Interviewer: The target is a Streptomyces toxin of the RelE/ParE family, from a type II toxin-antitoxin system. The site is mostly loops, with some adjoining strand, and the binder is a nanobody, numbered sequentially along its chain.

The target sequence is: MTLTPHFTPAARHHLGSLPRPSAMRVLAALTAVAEDPSAPHPDTVNIGTTPGLFRLRVEGQRLACLVRGGELLVLAARAADRR

The starting nanobody is: QVQLQESGGGLVQAGGSLRLSCTTSGRISSNYINSWFRQAPGEEREFVGAIRWSSGKTYYADSVKGRFTISRDNAKNTFYLQMNSLKTEDTAVYYCAARPRIQSPSDNGKTYWGQGTQVTVSS

In silico complex, binder last:
Amino acid sequence: MTLTPHFTPAARHHLGSLPRPSAMRVLAALTAVAEDPSAPHPDTVNIGTTPGLFRLRVEGQRLACLVRGGELLVLAARAADRR
Amino acid sequence: QVQLQESGGGLVQAGGSLRLSCTTSGRISSNYINSWFRQAPGEEREFVGAIRWSSGKTYYADSVKGRFTISRDNAKNTFYLQMNSLKTEDTAVYYCAARPRIQSPSDNGKTYWGQGTQVTVSS
């Protein structure tokens, strides 16, 4: 199952502020989830009990995402703490 | 609630083999992915591999592909990590884990972890 990615304006703005190589690696990780969300994605952690809601950590960034209705919604993105 | 317990860790010489077991308690949903991770001192925890409980499909990190094999025994609620051709860089505490898939409706979205088992590969 292949999902269509979508970004909120805030998430798109944040990702656009990253160095190009970092932004490309973030997009590659999102694409991997979009291509097969049922595979193990070890850089993700599910958030609460909401189906499809998860956090992705990649390239020092933390992204809040939702899989819903054939879409992968990137709701927010920010620089991650070391934790 | 799912509880996990690893066993089979120990000391082994480089080039040798070791099999780890992870026994699960409680009901394993077909929506869970069972994984092995490892952590060496001073390093971040690293994904080693996983098995989807429902299909038996396996996944491996590039660093272990071809040397490690994951399998399951549904009757015993156990999954295994067979480690062959061990190298000193495989030395770590190995953890088993279980988590629901991203799209799965689960009771809390929580990842369950074992306590860890030490694997030491000597040269």

How should I take your answers?

Designer: The structures and outcomes all come from a prediction model, not from measurement, and real binding may differ. Each variant is compared with the parent, meaning the best design so far.

Interviewer: Does the substitution I33V, in CDR1, reduce binding?

Designer: Yes, it reduces predicted binding. The binder's I33 rests against target P40, and with valine the model cannot place the binder reliably. Valine is one carbon smaller, so it may cover the proline ring less well.

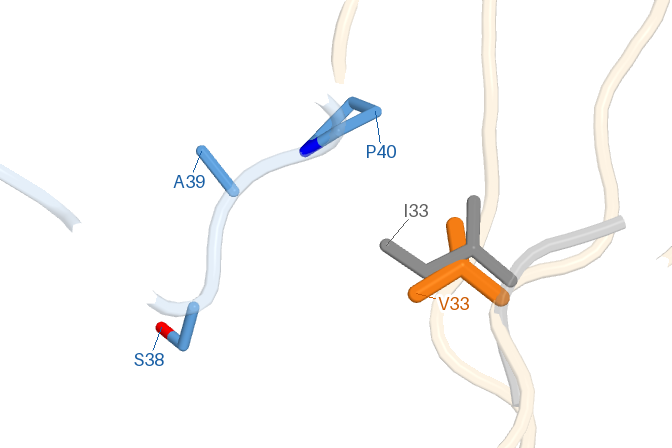
I33V is shown near target S38, A39 and P40, with the old side chain gray, the new one orange and target residues blue. These views use one predicted model apiece and draw its polar contacts as dashes; the text follows the consensus of the predictions, so the two can differ.

Interviewer: What consequence does I102V have?

Designer: Predicted binding becomes far weaker. In the parent, this CDR3 isoleucine lies against target H41, T44, G52 and F54, and shares a backbone hydrogen bond with G52. The variant has no dependable pose. Valine offers the same backbone, so lost hydrophobic reach is the likelier cause.

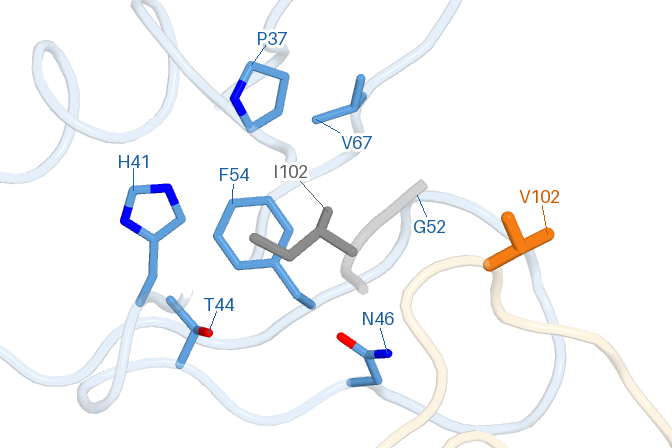
I102V is laid onto the parent's pose, among target residues including H41, T44, G52 and F54.

Interviewer: Would ordering R99N give me a better binder?

Designer: No, a far worse one is expected. R99, in CDR3, hydrogen-bonds to target T44 and N46, and to the backbone of T44. With asparagine, the binding geometry is uncertain. It is polar too, but probably too short to span those partners.

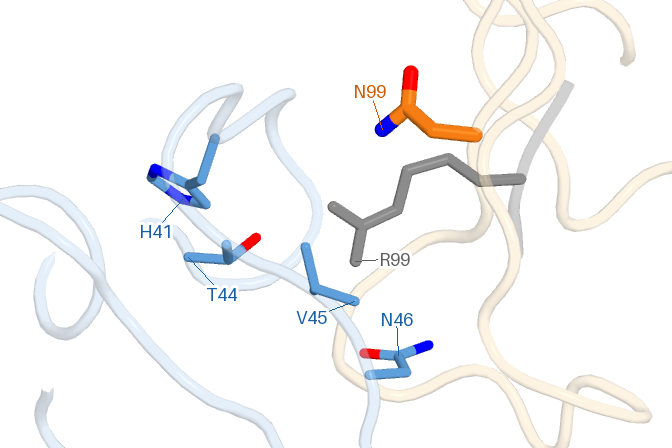
R99N is shown beside target H41, T44, V45 and N46.

Interviewer: Is Y59R an upgrade?

Designer: No, a large predicted downgrade. The CDR2 tyrosine lies against target A39 and P40, and the arginine variant finds no convincing placement. A flexible, charged side chain is plausibly a poor replacement for a flat ring over two small nonpolar residues.

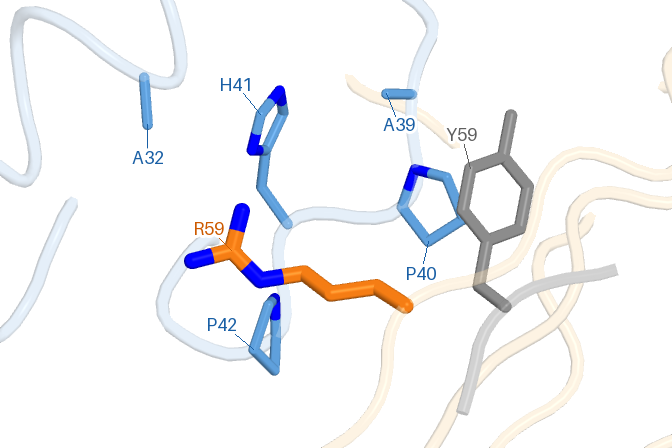
Y59R is shown near target residues including A39, P40 and P42.

Interviewer: Tell me whether Y59M binds better or worse than the parent.

Designer: Worse, in the prediction. Methionine is hydrophobic, which should suit target A39 and P40, yet its pose is also unreliable. It costs less than arginine, suggesting that nonpolar character helps but the ring's shape matters too.

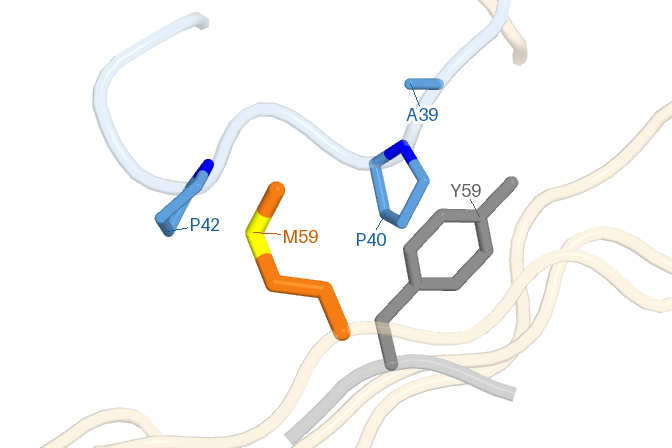
Y59M is shown beside target A39, P40 and P42.

Interviewer: Does R52E reduce binding?

Designer: Yes, modelled binding drops sharply. This CDR2 arginine only grazes target S38 in the parent, and the variant cannot be placed with confidence. So light a contact doesn't explain the loss. One possibility is that reversing the charge brings repulsion from the target's acidic D36.

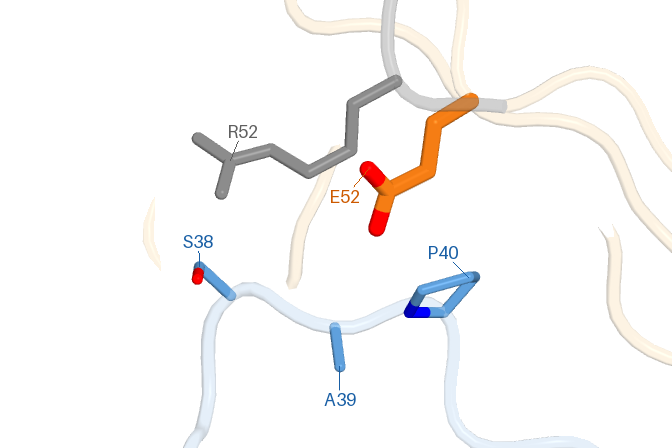
R52E is shown near target S38, A39 and P40.

Interviewer: What does R99H do to binding?

Designer: It becomes much weaker in the model, with no trustworthy pose. Histidine can form hydrogen bonds, but its compact, mostly neutral ring probably cannot reproduce arginine's links to target T44 and N46.

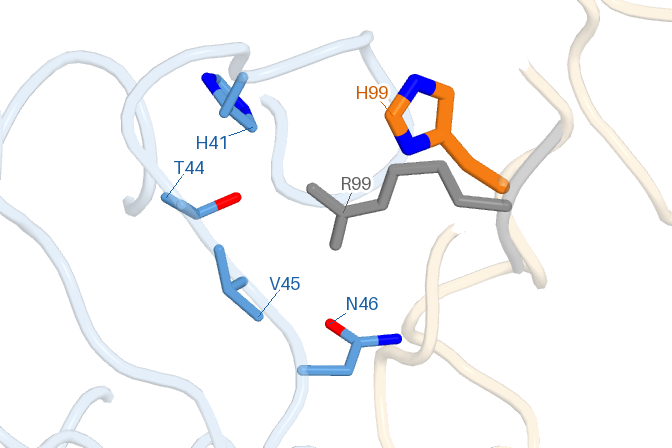
R99H is laid onto the parent's pose, beside target H41, T44, V45 and N46.

Interviewer: Would I get a better binder by ordering R101Y?

Designer: No, the prediction is a far worse one. R101, in CDR3, leans on target S38 while its backbone hydrogen-bonds to target N46. With tyrosine, the model settles on no clear arrangement. A bulky, rigid ring may be hard to accommodate here.

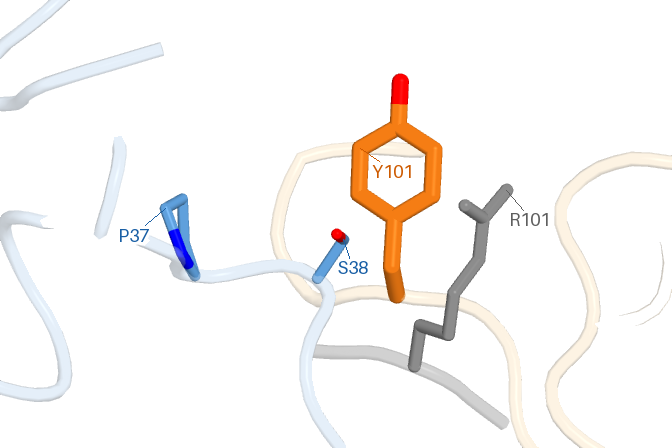
R101Y is shown beside target P37 and S38.

Interviewer: Is P100G an upgrade?

Designer: Yes, a predicted upgrade, and this variant becomes the parent. Glycine keeps proline's backbone hydrogen bond to target N46, and further along CDR3, P105 gains contact with target N46 and T49. Removing proline's backbone restraint may let the loop settle closer to the target.

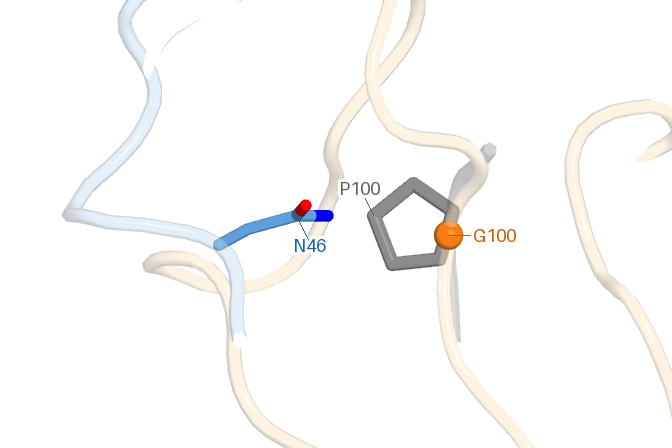
P100G is shown beside target N46.

Interviewer: Tell me whether Q103N leaves binding better or worse than in that parent.

Designer: Far worse, as computed. The CDR3 glutamine sits against target P37 and V67, whereas asparagine leaves the pose in doubt. The amide is kept but the chain is a methylene shorter, so reach seems to be what counts.

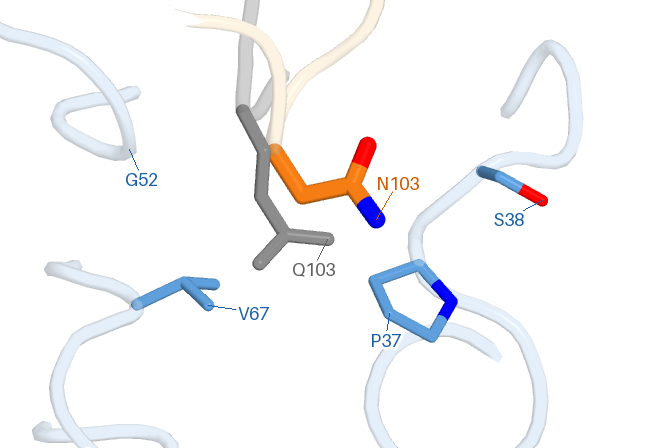
Q103N is shown near target P37, S38, G52 and V67.

Interviewer: Does S55D reduce binding?

Designer: No, it increases predicted binding, and the substitution is carried forward. Neither serine nor aspartate at this CDR2 position touches the target consistently, so the contacts don't explain the gain.

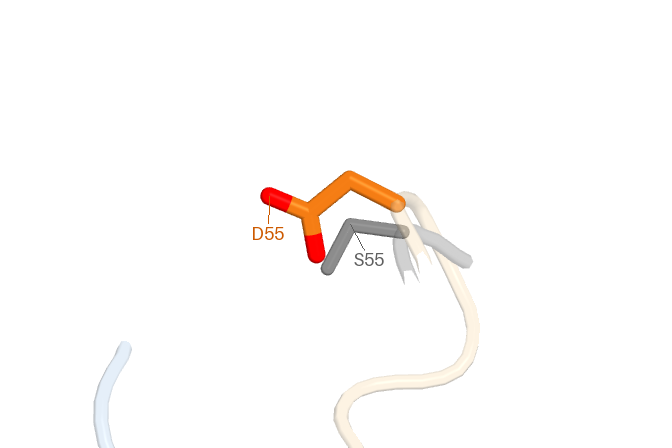
S55D is shown with no target residue close enough to draw.

Interviewer: What consequence does N108T have?

Designer: Binding is expected to strengthen, so T108 joins the parent. The CDR3 asparagine brushes target G48 and T49, and threonine brushes only T49. Its branched side chain might steady the loop, but these faint contacts offer no clear reason.

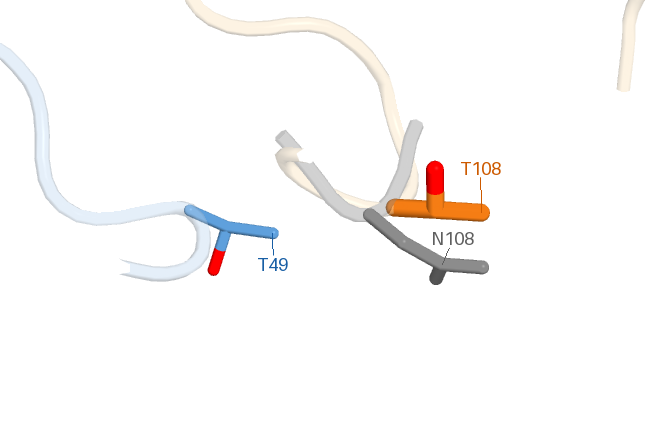
N108T is shown beside target T49.

Interviewer: Would ordering R101T give me a better binder than I have now?

Designer: Yes, a better one by prediction, and it becomes the parent. Threonine keeps the contact with target S38 and the backbone bond to target N46. Next door, the binder's I102 gains contact with target V33 and V67 and a backbone bond to N46, while the binder's G100 loses its own. A compact residue may let I102 seat more deeply.

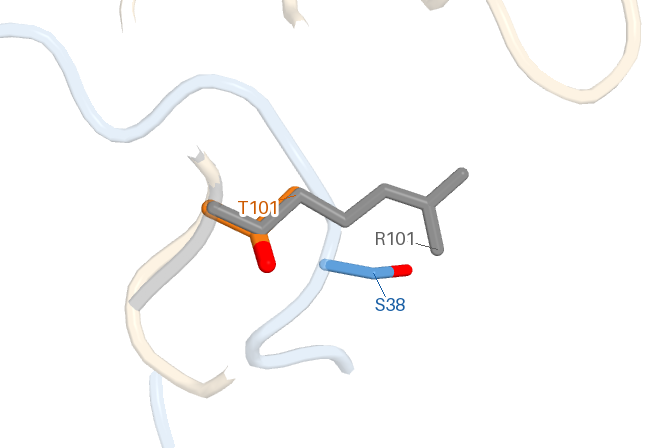
R101T is shown beside target S38.

Interviewer: Is R99Y an upgrade?

Designer: No, a downgrade in the model. Arginine's hydrogen bonds to target T44 and N46 give way to a glancing touch on target P40, and the binder's T101 loses its backbone bond to N46. Like asparagine and histidine, tyrosine apparently cannot replace a long side chain tipped with several hydrogen-bond donors.

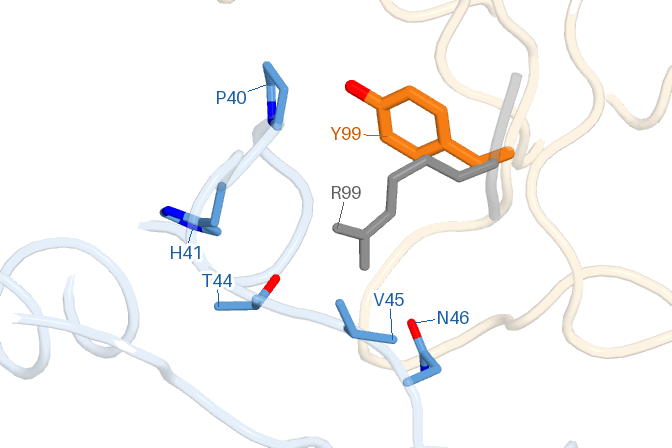
R99Y is shown near target P40, H41, T44, V45 and N46.

Interviewer: Tell me whether T101Y binds better or worse than the parent.

Designer: Much worse, the model predicts. Tyrosine retains the contacts with target S38 and N46, but the binder's I102 loses target V33 and its backbone bond to N46, while G100 regains one. Tyrosine fares badly here in place of either arginine or threonine, perhaps because its ring disturbs the neighbouring residues.

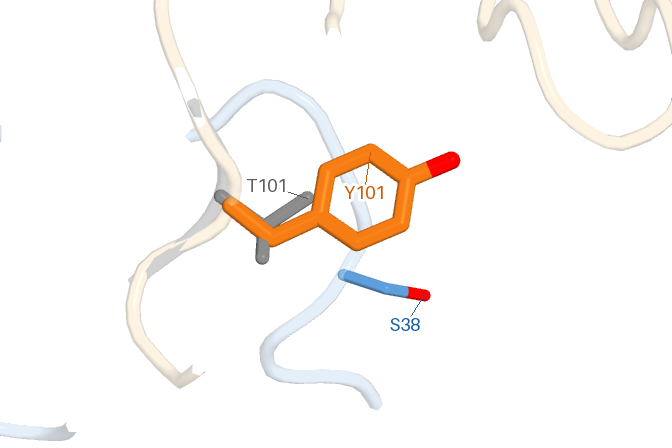
T101Y is shown beside target S38.

Interviewer: Does P105T reduce binding?

Designer: Yes, predicted binding falls steeply. This CDR3 proline nestles against target N46, T49 and P51, and threonine keeps only P51. The binder's I102 again loses its backbone bond to target N46 as G100 gains one. Proline probably supplies both a contact surface and a useful bend.

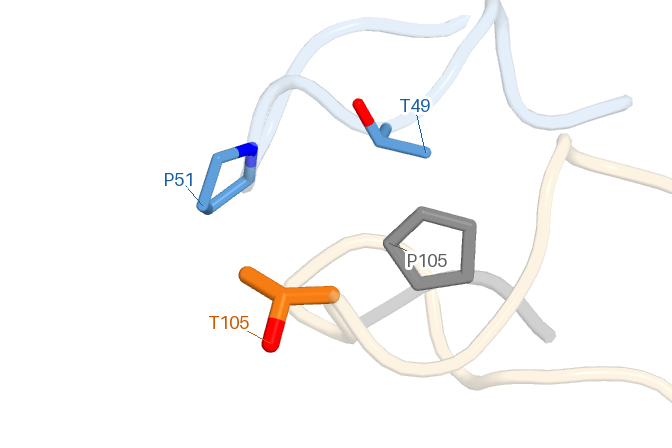
P105T is shown near target T49 and P51, with the parent laid onto the variant's pose.

Interviewer: What effect does Y59W have on binding?

Designer: Essentially none is predicted, so the parent keeps tyrosine. Tryptophan covers the same target residues, A39 and P40. Set beside arginine and methionine, this suggests that an aromatic face matters more than tyrosine's hydroxyl.

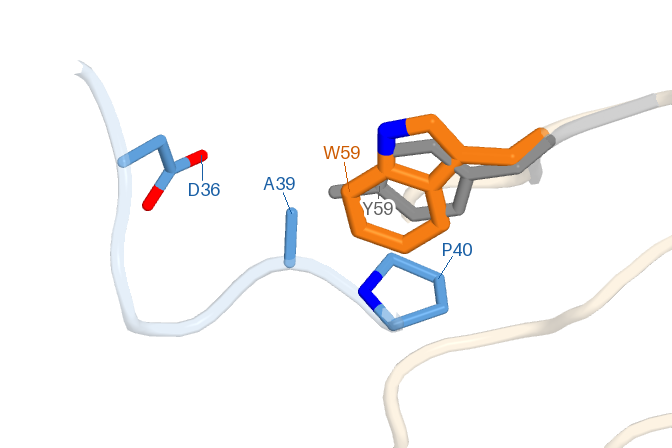
Y59W is shown near target D36, A39 and P40.

Interviewer: Would ordering I33V on the current parent give me a better binder?

Designer: No, a worse one is expected. This time the binder holds a pose, and valine touches target P40 as isoleucine does. The partner is unchanged, so a looser fit is only an inference, but isoleucine is preferred in both backgrounds.

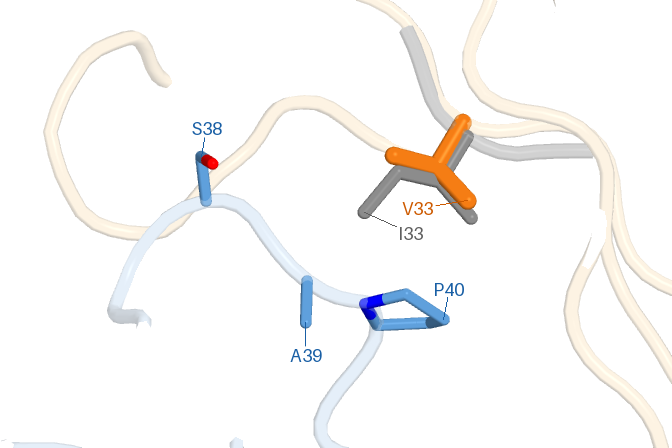
I33V is shown beside target S38, A39 and P40.

Interviewer: Which variant ranks highest overall?

Designer: The one carrying S55D, P100G, R101T and N108T. It is predicted to bind far better than the start, with a confidently modelled interface.

Its sequence is: QVQLQESGGGLVQAGGSLRLSCTTSGRISSNYINSWFRQAPGEEREFVGAIRWSDGKTYYADSVKGRFTISRDNAKNTFYLQMNSLKTEDTAVYYCAARGTIQSPSDTGKTYWGQGTQVTVSS

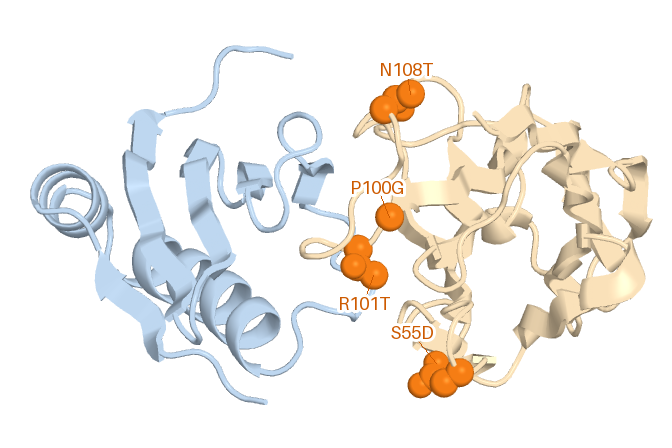
The whole final complex is shown with the target pale blue, the binder pale orange and the side chains that differ from the start as orange spheres.

Interviewer: What does this target want from a binder?

Designer: The predictions favor nonpolar cover for the target loop bearing A39, P40 and P42. The binder supplies it with I33, A50, framework F37 and F47, and an aromatic residue at 59, though only 33 and 59 are varied here. Arginine suits binder position 99, bonding to target T44 and N46, and position 52, which in the final design forms a salt bridge with target D36 and hydrogen bonds with target S38.

In CDR3, they favor isoleucine at 102 against target V33, H41, G52, F54 and V67, glutamine at 103 against target P37 and V67, and proline at 105 against target N46, T49 and P51. Glycine at 100 and threonine at 101 appear to help seat that loop. Aspartate at 55 and threonine at 108 help for reasons the contacts leave open.

The predictions argue against shortening binder residues 33, 102 or 103, replacing R99 or P105, reversing the charge at 52, removing the ring at 59, or putting tyrosine at 101.